Mutating a nanobody against a Rotaria LCCL domain-containing protein

The target is an LCCL domain-containing protein from Rotaria, or possibly one domain of it: MIKYSFLATTSAVAAPSNMVGYRGNIGQSYIFLVTGSVSGAIWGTNIYTDDSNLGAAAVHAGVIQNNQAGLITVTMLAAQSSYTSTTRYGITSFSYGFWWGSYSITSATG

The starting nanobody, numbered sequentially rather than by an antibody scheme: QVQLQESGGGLVQAGGSLRLSCAASGSGRAHRVYGWYRQAPGKQREFVAISKEIDEYIAGSVKGRFTISRDNAKNTVYLQMNSLEPEDTAVYYCNVLPLLFQYWGQGTQVTVSA

A model of the two together, with the target as the first chain:
């Protein structure tokens, strides 16, 4: 059993299921330990609506694999006028029109 | 804080139907997004149906069999489950916006027998 070391970084917190609670913090980045999923609902490609499931968006963005626990960096972005559907890494995102808040995901190193 | 109470689960034979309800209390405002999710033993929690503003999104595994609806006056979302299969056996959970969706209530058990 490999013990996670995310508690060794002062900025990692328990992951929320989506980023709605962080809406309005445009340009702020947060580090979470998430488990990748192909079973969550997501809207967009590379930029996701802030109610998109975080673990599924992380897989779709190519940052972690399905069922993999990993640290991700989530950056809050402004409202977008549209979100594009694609299929990547075993999960299909939905399209959408205007939505109030968004985020992007990159691999985290701390 | 928003409180969520799922109900309507039970034991049903394959081919049968159930209607789940989720009452959301504690906020006083209508919610823009409601979701239904399920988790079977040993599996990840998966999305089932989402009502997002005026749009609906149904998971492919249940498309054509399940529908989502809401009653904004009662702050309640429903999941109509038709043509149930044993693979639909799971605990079903609801969730709402605008709050962080880190809380999962007890859910409601749906068991579909062959």
């Amino acid at each position: 059993m490999i013990k996670y070391s995310f508690l060794a970084t002062t900025s990692a917190v328990a992951a929320p299921s989506n980023m709605v609670g962080y809406r309005g913090n445009i340009g702020q980045s947060y580090i979470f330990l998430v488990t990748g999923s192909v079973s969550g609902a997501i809207w967009g490609t590379n930029i996701y609506t802030d109610d998109s499931n975080l673990g599924a968006a992380a897989v779709h963005a190519g940052v972690i694999q399905n069922n993999q626990a990993g640290l991700i960096t989530v950056t809050m972005l402004a409202a977008q006028s549209s979100y594009t559907s694609t299929t990547r890494y075993g999960i299909t995102s939905f399209s959408y029109g205007f939505w109030w808040g968004s985020y992007s995901i990159t691999s985290a190193t701390g | 804080q928003v409180q969520l109470q799922e109900s309507g689960g039970g034991l049903v034979q394959a081919g049968g139907s159930l209607r789940l309800s989720c009452a959301a209390s504690g906020s006083g405002r209508a919610h823009r997004v409601y979701g239904w999710y399920r988790q079977a033993p040993g599996k990840q929690r998966e999305f089932v149906a989402i009502s997002k503003e005026i749009d609906e999104y149904i998971a492919g595994s249940v498309k054509g069999r399940f529908t989502i609806s809401r009653d904004n006056a009662k702050n309640t979302v429903y999941l109509q489950m038709n043509s149930l299969e044993p693979e639909d056996t799971a605990v079903y959970y609801c969730n709402v916006l605008p709050l962080l969706f880190q809380y999962w209530g007890q859910g409601t058990q749906v068991t579909v027998s062959a």

All structures and binding effects here are computed rather than measured, so they may be mistaken.

The starting nanobody is our first template, the design a mutant is built on and compared with. Its Y57, in CDR2, lies against the target's W43, F94 and Y96, while Q102 in CDR3 grazes target S17. What do Y57→H and Q102→W do together?

Result: Computed binding goes down sharply, and the mutant cannot be placed reliably on the target. Histidine may be too small and polar for three aromatic neighbours, but the bulky tryptophan could also be responsible.

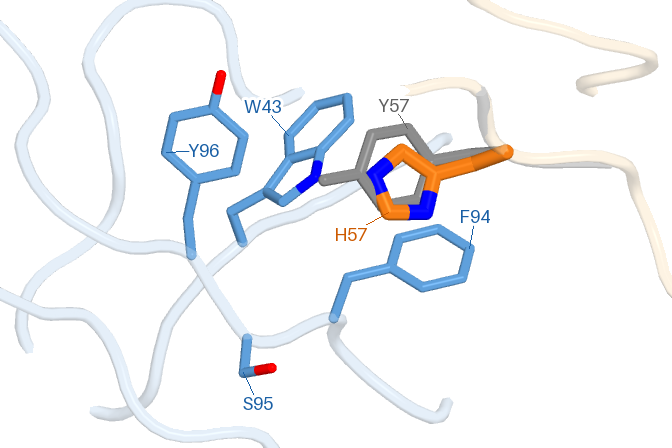
Y57→H overlaid on the template's pose, with the old side chain gray, the new one orange, and target W43, F94, S95 and Y96 blue. Here and below, any dashes link polar atoms that lie close in one sampled model; the text follows the consensus of the predictions, so the two can differ.

The binder's I50, in CDR2, rests on target W43, and F101 in CDR3 has no lasting contact. How does a mutant with I50→M and F101→T fare?

Result: The pair is predicted to be very damaging and leaves the binding position uncertain. Flexible methionine might fit the tryptophan less snugly than branched isoleucine, or F101 might support its own loop.

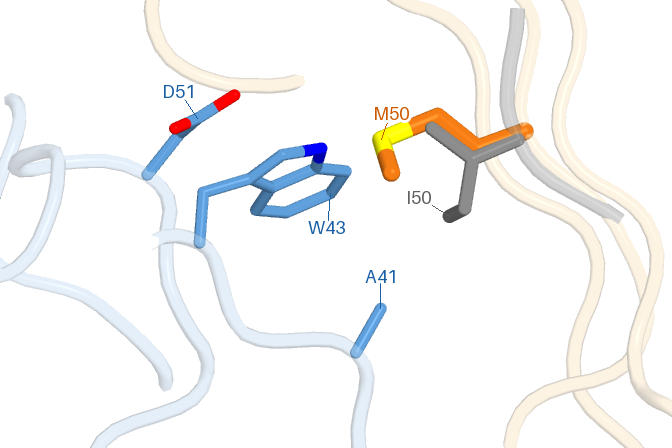
I50→M overlaid on the template's pose, near target A41, W43 and D51.

What if the only mutation is Y57→N, replacing the binder ring that meets target W43, F94 and Y96?

Result: Predicted affinity decreases steeply, and no dependable pose emerges. This time the loss belongs to position 57 alone. A short polar amide probably cannot cover the aromatic patch as a broad ring does.

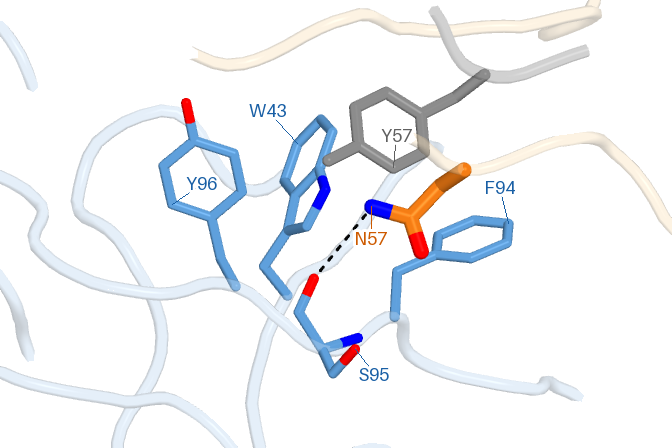
Y57→N beside target W43, F94, S95 and Y96.

In CDR2, K52 lies along the target's W43, Y96 and W99 and forms a salt bridge with its D51. What comes of K52→I together with Q102→D, at the binder's light contact with target S17?

Result: The mutant is far inferior by the score, with no trustworthy placement. Isoleucine has neither lysine's reach nor its charge, a plausible cause, although the new aspartate may contribute.

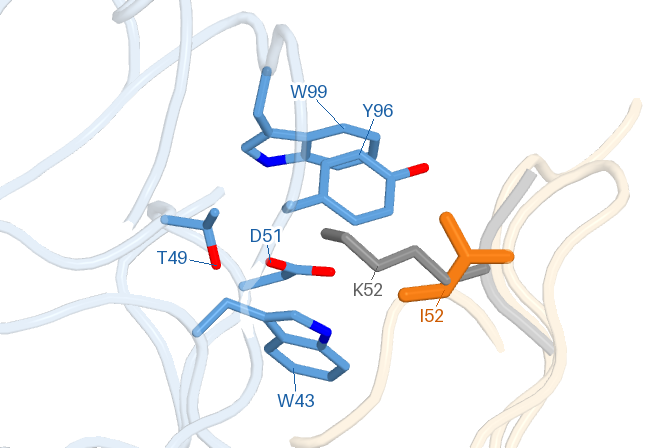
K52→I overlaid on the template's pose, among target W43, T49, D51, Y96 and W99.

The binder's I58, in CDR2, makes no consistent contact, while L100 in CDR3 sits against target G21. What happens with I58→Y and L100→Y?

Result: Computed binding goes up, and both mutations enter the template. Y58 only brushes target F94, and Y100 only brushes target G21, while binder Q102 gains a hydrogen bond to target S17. The benefit may be indirect, and it cannot be assigned to either tyrosine.

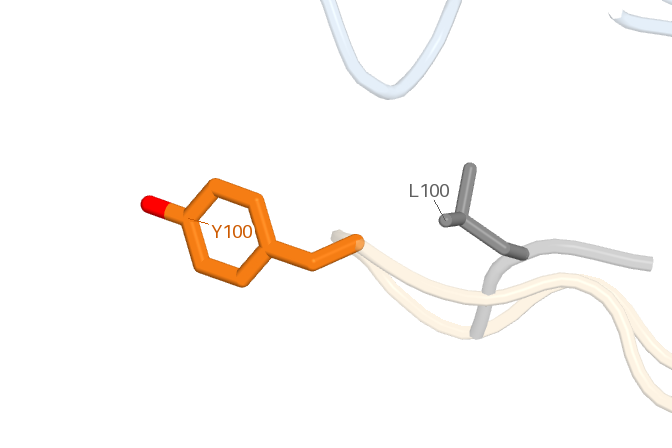
L100→Y, with the earlier binder overlaid on the mutant's pose and no target residue near enough to draw.

In this template, E53 in CDR2 touches target W99 and W100, and L97 in CDR3 touches target V20 and D51. What is the effect of E53→Y with L97→K?

Result: Predicted affinity decreases greatly, and the model finds no convincing complex. A lysine near target D51 sounds attractive, but it might compete with binder K52 or sacrifice a nonpolar contact. The tyrosine could equally be crowding the tryptophans.

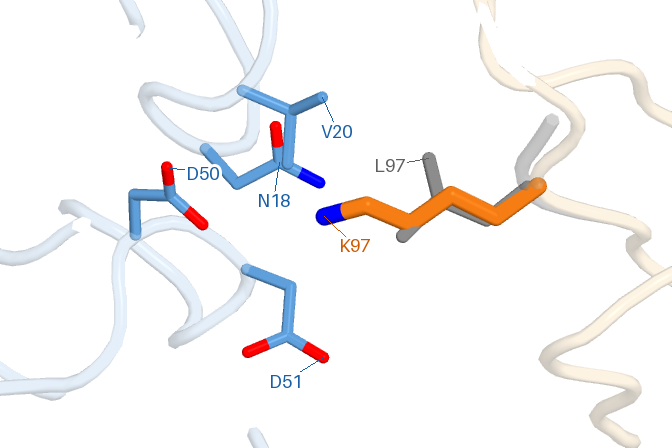
L97→K overlaid on the template's pose, near target N18, V20, D50 and D51.

The binder's Y58 makes only glancing contact with target F94. How does Y58→M turn out?

Result: It is predicted to be severely damaging, and the pose becomes unreliable. So faint a contact does not explain the loss, especially as the starting design manages with isoleucine here.

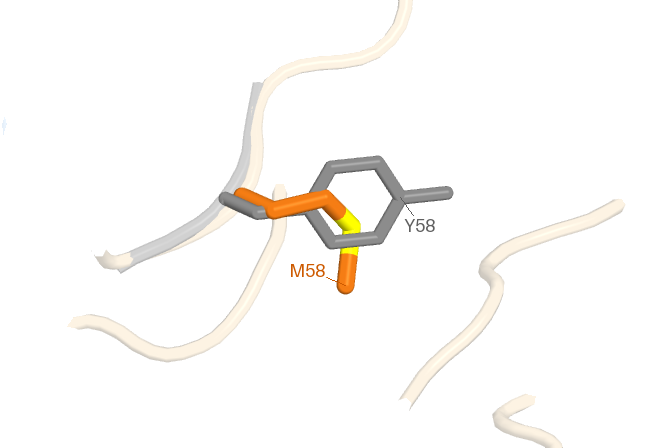
Y58→M overlaid on the template's pose, with no target residue in drawing range.

Glutamine is one carbon longer than asparagine. What does Y57→Q do where the binder meets target W43, F94 and Y96?

Result: Computed binding goes far down, with no clear docking position. Both amides now fare badly, which suggests that extra length cannot substitute for a flat, largely nonpolar face.

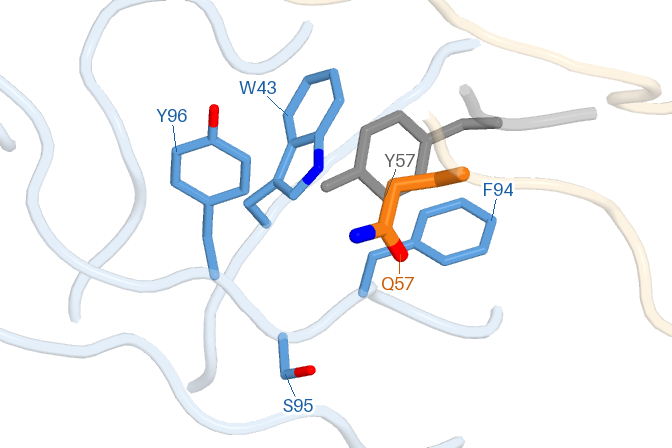
Y57→Q beside target W43, F94, S95 and Y96.

The binder's K52 pairs with target D51 amid the rings of W43, Y96 and W99. What if K52→L makes this side chain purely hydrophobic?

Result: By the score this mutant is greatly inferior, and its placement is doubtful. Leucine cannot form the salt bridge, and its branched shape probably fits between the rings less well than lysine's slender chain.

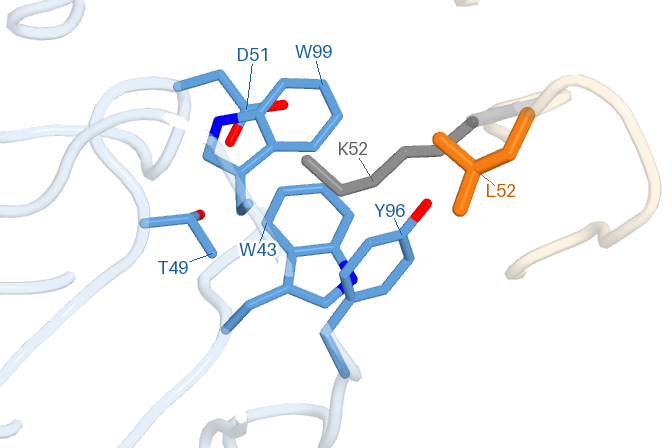
K52→L overlaid on the template's pose, among target W43, T49, D51, Y96 and W99.

And what about K52→Y, which offers a ring to those same three target aromatics and a hydroxyl to target D51?

Result: There is a large decrease in predicted affinity, again without a credible pose. Tyrosine is likely too wide for the space, and it leaves the aspartate without its positive partner.

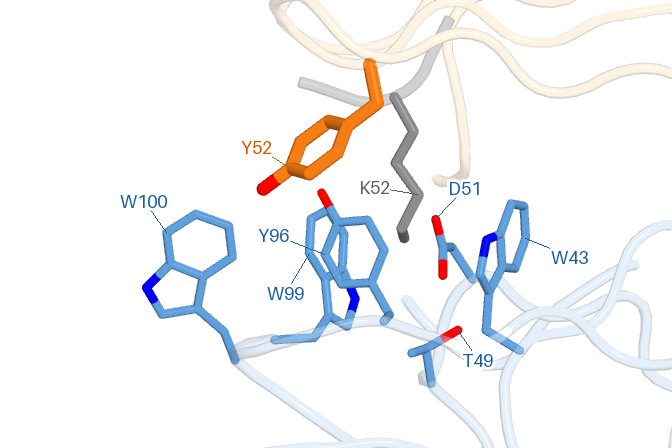
K52→Y overlaid on the template's pose, among target W43, T49, D51, Y96, W99 and W100.

Y57→F removes just the hydroxyl from the binder ring facing target W43, F94 and Y96. What difference does that make?

Result: The mutation is predicted to be advantageous, and F57 joins the template. It keeps all three aromatic partners, while nearby binder D55 now packs against target Y96 and hydrogen bonds to it. The six-membered ring appears to be what matters, and dropping the hydroxyl may let the loop settle more comfortably.

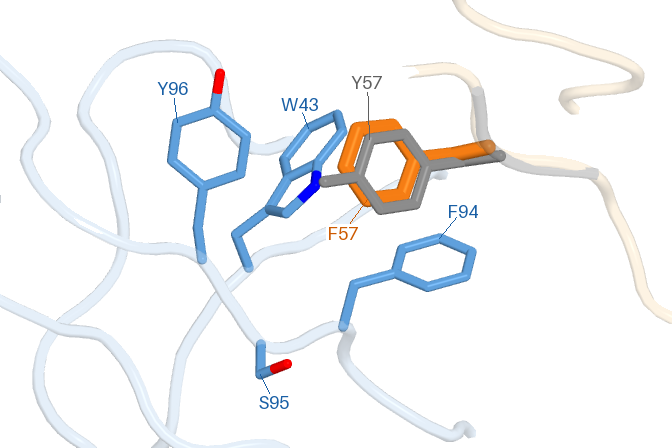
Y57→F beside target W43, F94, S95 and Y96.

The binder's E53 now leans on target W99. What follows from E53→M, which swaps an acid for an uncharged chain of similar length?

Result: Predicted affinity increases, and M53 is carried forward. It contacts both W99 and W100 of the target. In CDR1, R32 also comes to rest on W100, though it sits near the like-charged target R23. A pliable, sulfur-containing side chain probably suits tryptophan faces better than a carboxylate, which prefers water.

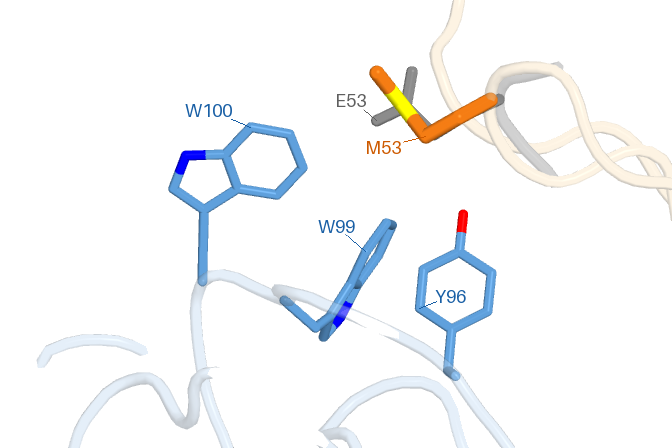
E53→M near target Y96, W99 and W100.

Binder F57 covers target W43, F94 and Y96, and binder L97 meets target V20 and D51. How do F57→A and L97→I perform together?

Result: Computed binding goes down heavily, and no pose can be trusted. Removing the ring is the likelier cause, given the other mutants at 57, but the change in branching at 97 is not tested separately.

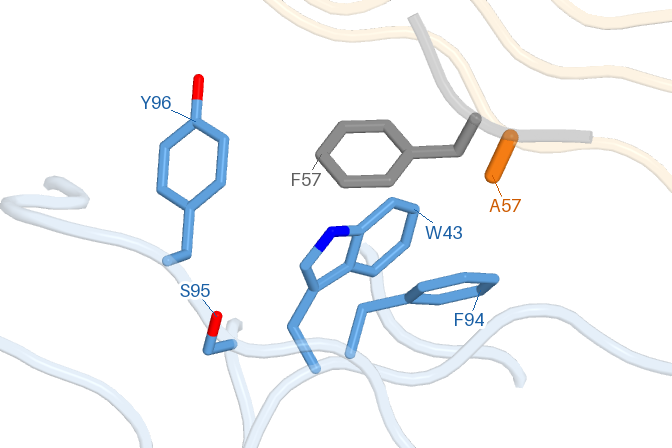
F57→A beside target W43, F94, S95 and Y96.

In CDR1, V33 sits against target W99. What does the smaller, polar side chain of V33→S do?

Result: The mutant is inferior by the score, so valine stays. S33 has no persistent contact, and binder R32 loses its contact with target W100, although binder Y100 settles onto target G21. Valine seems to supply a small hydrophobic surface that holds CDR1 against the tryptophan pair.

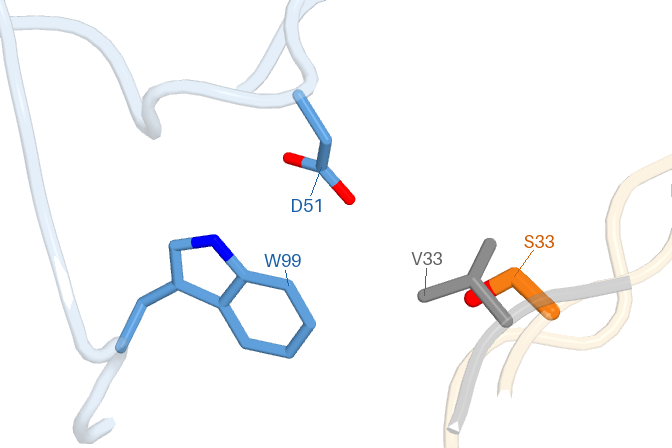
V33→S near target D51 and W99.

H31 in CDR1 has no regular partner on the target, and P98 in CDR3 just skims target V20. Where do H31→I and P98→L lead?

Result: Computed binding goes up, and the template takes both. Neither new side chain touches the target consistently, so the contacts do not explain the gain. Replacing proline could let CDR3 adopt a different shape, but either mutation might be responsible.

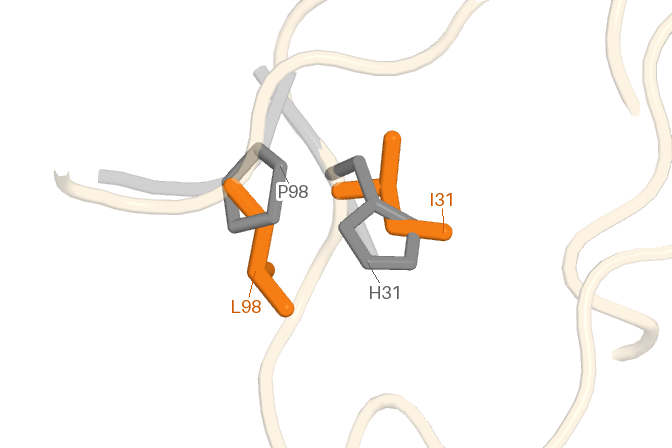
P98→L and H31→I, with no target residue close enough to show.

The template's F57 still faces target W43, F94 and Y96, while its L97 now contacts only target D51. What happens when F57→I removes one ring and L97→Y adds another?

Result: This combination is predicted to be highly damaging, leaving the complex poorly defined. Isoleucine is hydrophobic but lacks the flat face that position 57 seems to need. Tyrosine may also be too large at 97.

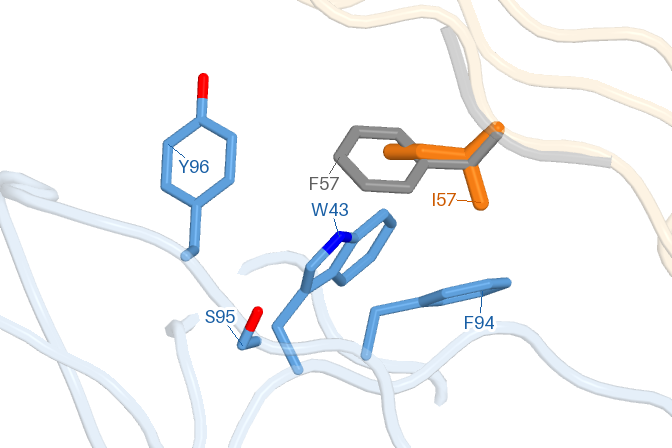
F57→I overlaid on the template's pose, beside target W43, F94, S95 and Y96.

In the current template, Y100 of CDR3 lies against target R23. How does Y100→Q compare?

Result: The mutation is predicted to be tolerated, with essentially no change, and the template keeps tyrosine. Q100 still rests on target R23 and hydrogen bonds to its backbone, while the backbone of binder L99 loses a hydrogen bond to that arginine. The gain and loss may roughly cancel.

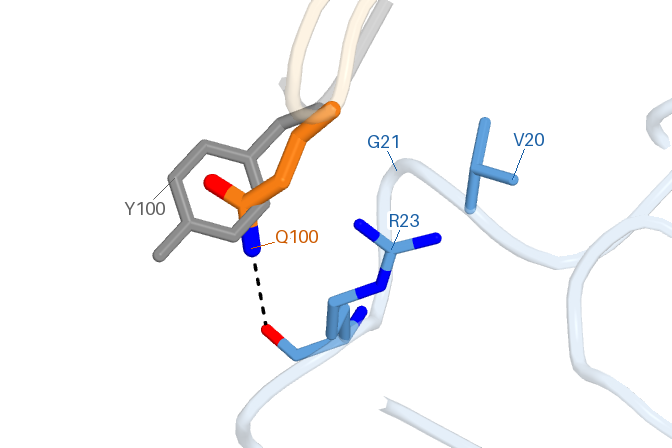
Y100→Q near target V20, G21 and R23.

Binder R32 touches target W100. Binder K52 lies among target W43, Y96 and W99, forms its salt bridge with D51 and has a backbone hydrogen bond to Y96. What do the charge-preserving mutations R32→K and K52→R do?

Result: Predicted affinity decreases sharply, although most contacts survive. K32 still touches target W100. R52 keeps the aromatic contacts and salt bridge, and adds packing and a hydrogen bond with target T49, but the backbone bond to Y96 is gone. These differences hardly account for so large a drop. Arginine's broader tip may strain the fit, though the mutation at 32 cannot be ruled out.

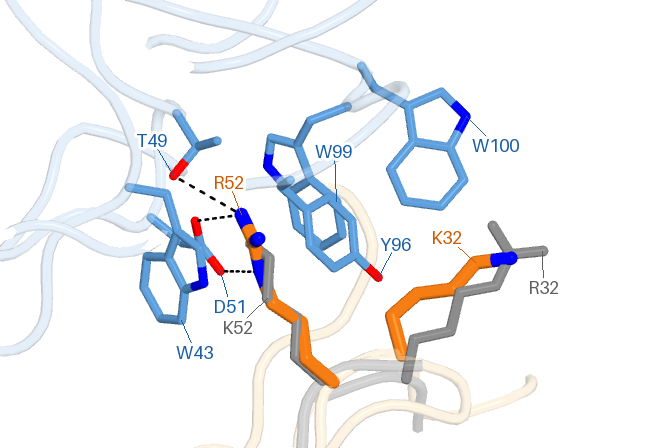
K52→R and R32→K among target W43, T49, D51, Y96, W99 and W100.

The best design overall carries H31→I, E53→M, Y57→F, I58→Y, P98→L and L100→Y. It is far superior to the starting nanobody by the score, and its interface is predicted with confidence.

Its sequence is: QVQLQESGGGLVQAGGSLRLSCAASGSGRAIRVYGWYRQAPGKQREFVAISKMIDEFYAGSVKGRFTISRDNAKNTVYLQMNSLEPEDTAVYYCNVLLLYFQYWGQGTQVTVSA

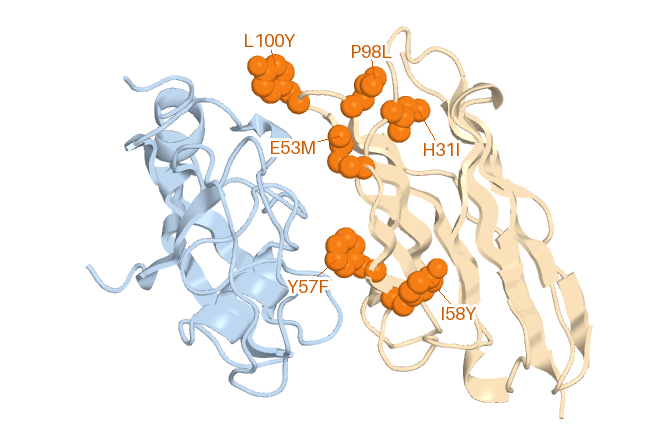
The whole final complex, with the target pale blue, the binder pale orange and the side chains that differ from the start as orange spheres.

The predictions favor a binder that covers the target's aromatic residues W43, F94, Y96, W99 and W100, largely through CDR2. Binder position 57 calls for a six-membered aromatic ring, with phenylalanine ahead of tyrosine. Position 52 favors lysine, whose slim chain lies among the rings while its charge meets target D51. At the target's tryptophan pair, methionine is preferred to glutamate at binder position 53, and valine to serine at 33.

Around this core, binder I50 and L97 are sensible to keep, though they change only in double mutants. The framework also takes part in the modelled interface, untested by mutation: binder Q44 hydrogen bonds to target G36 and N67, and binder F47 pairs its backbone with target S39 and lies against G40, A41 and F94. CDR3 reaches target S17, N18 and R23, and its position 100 accepts tyrosine or glutamine. Binder I31 and L98 are favored as a pair despite having no stable contacts.

On the binder, the predictions argue against polar amides or other losses of the ring at 57, hydrophobic replacements at 52, serine at 33 and methionine at 58. Even arginine at 52, which keeps the salt bridge, should not be assumed to be a safe substitute for lysine.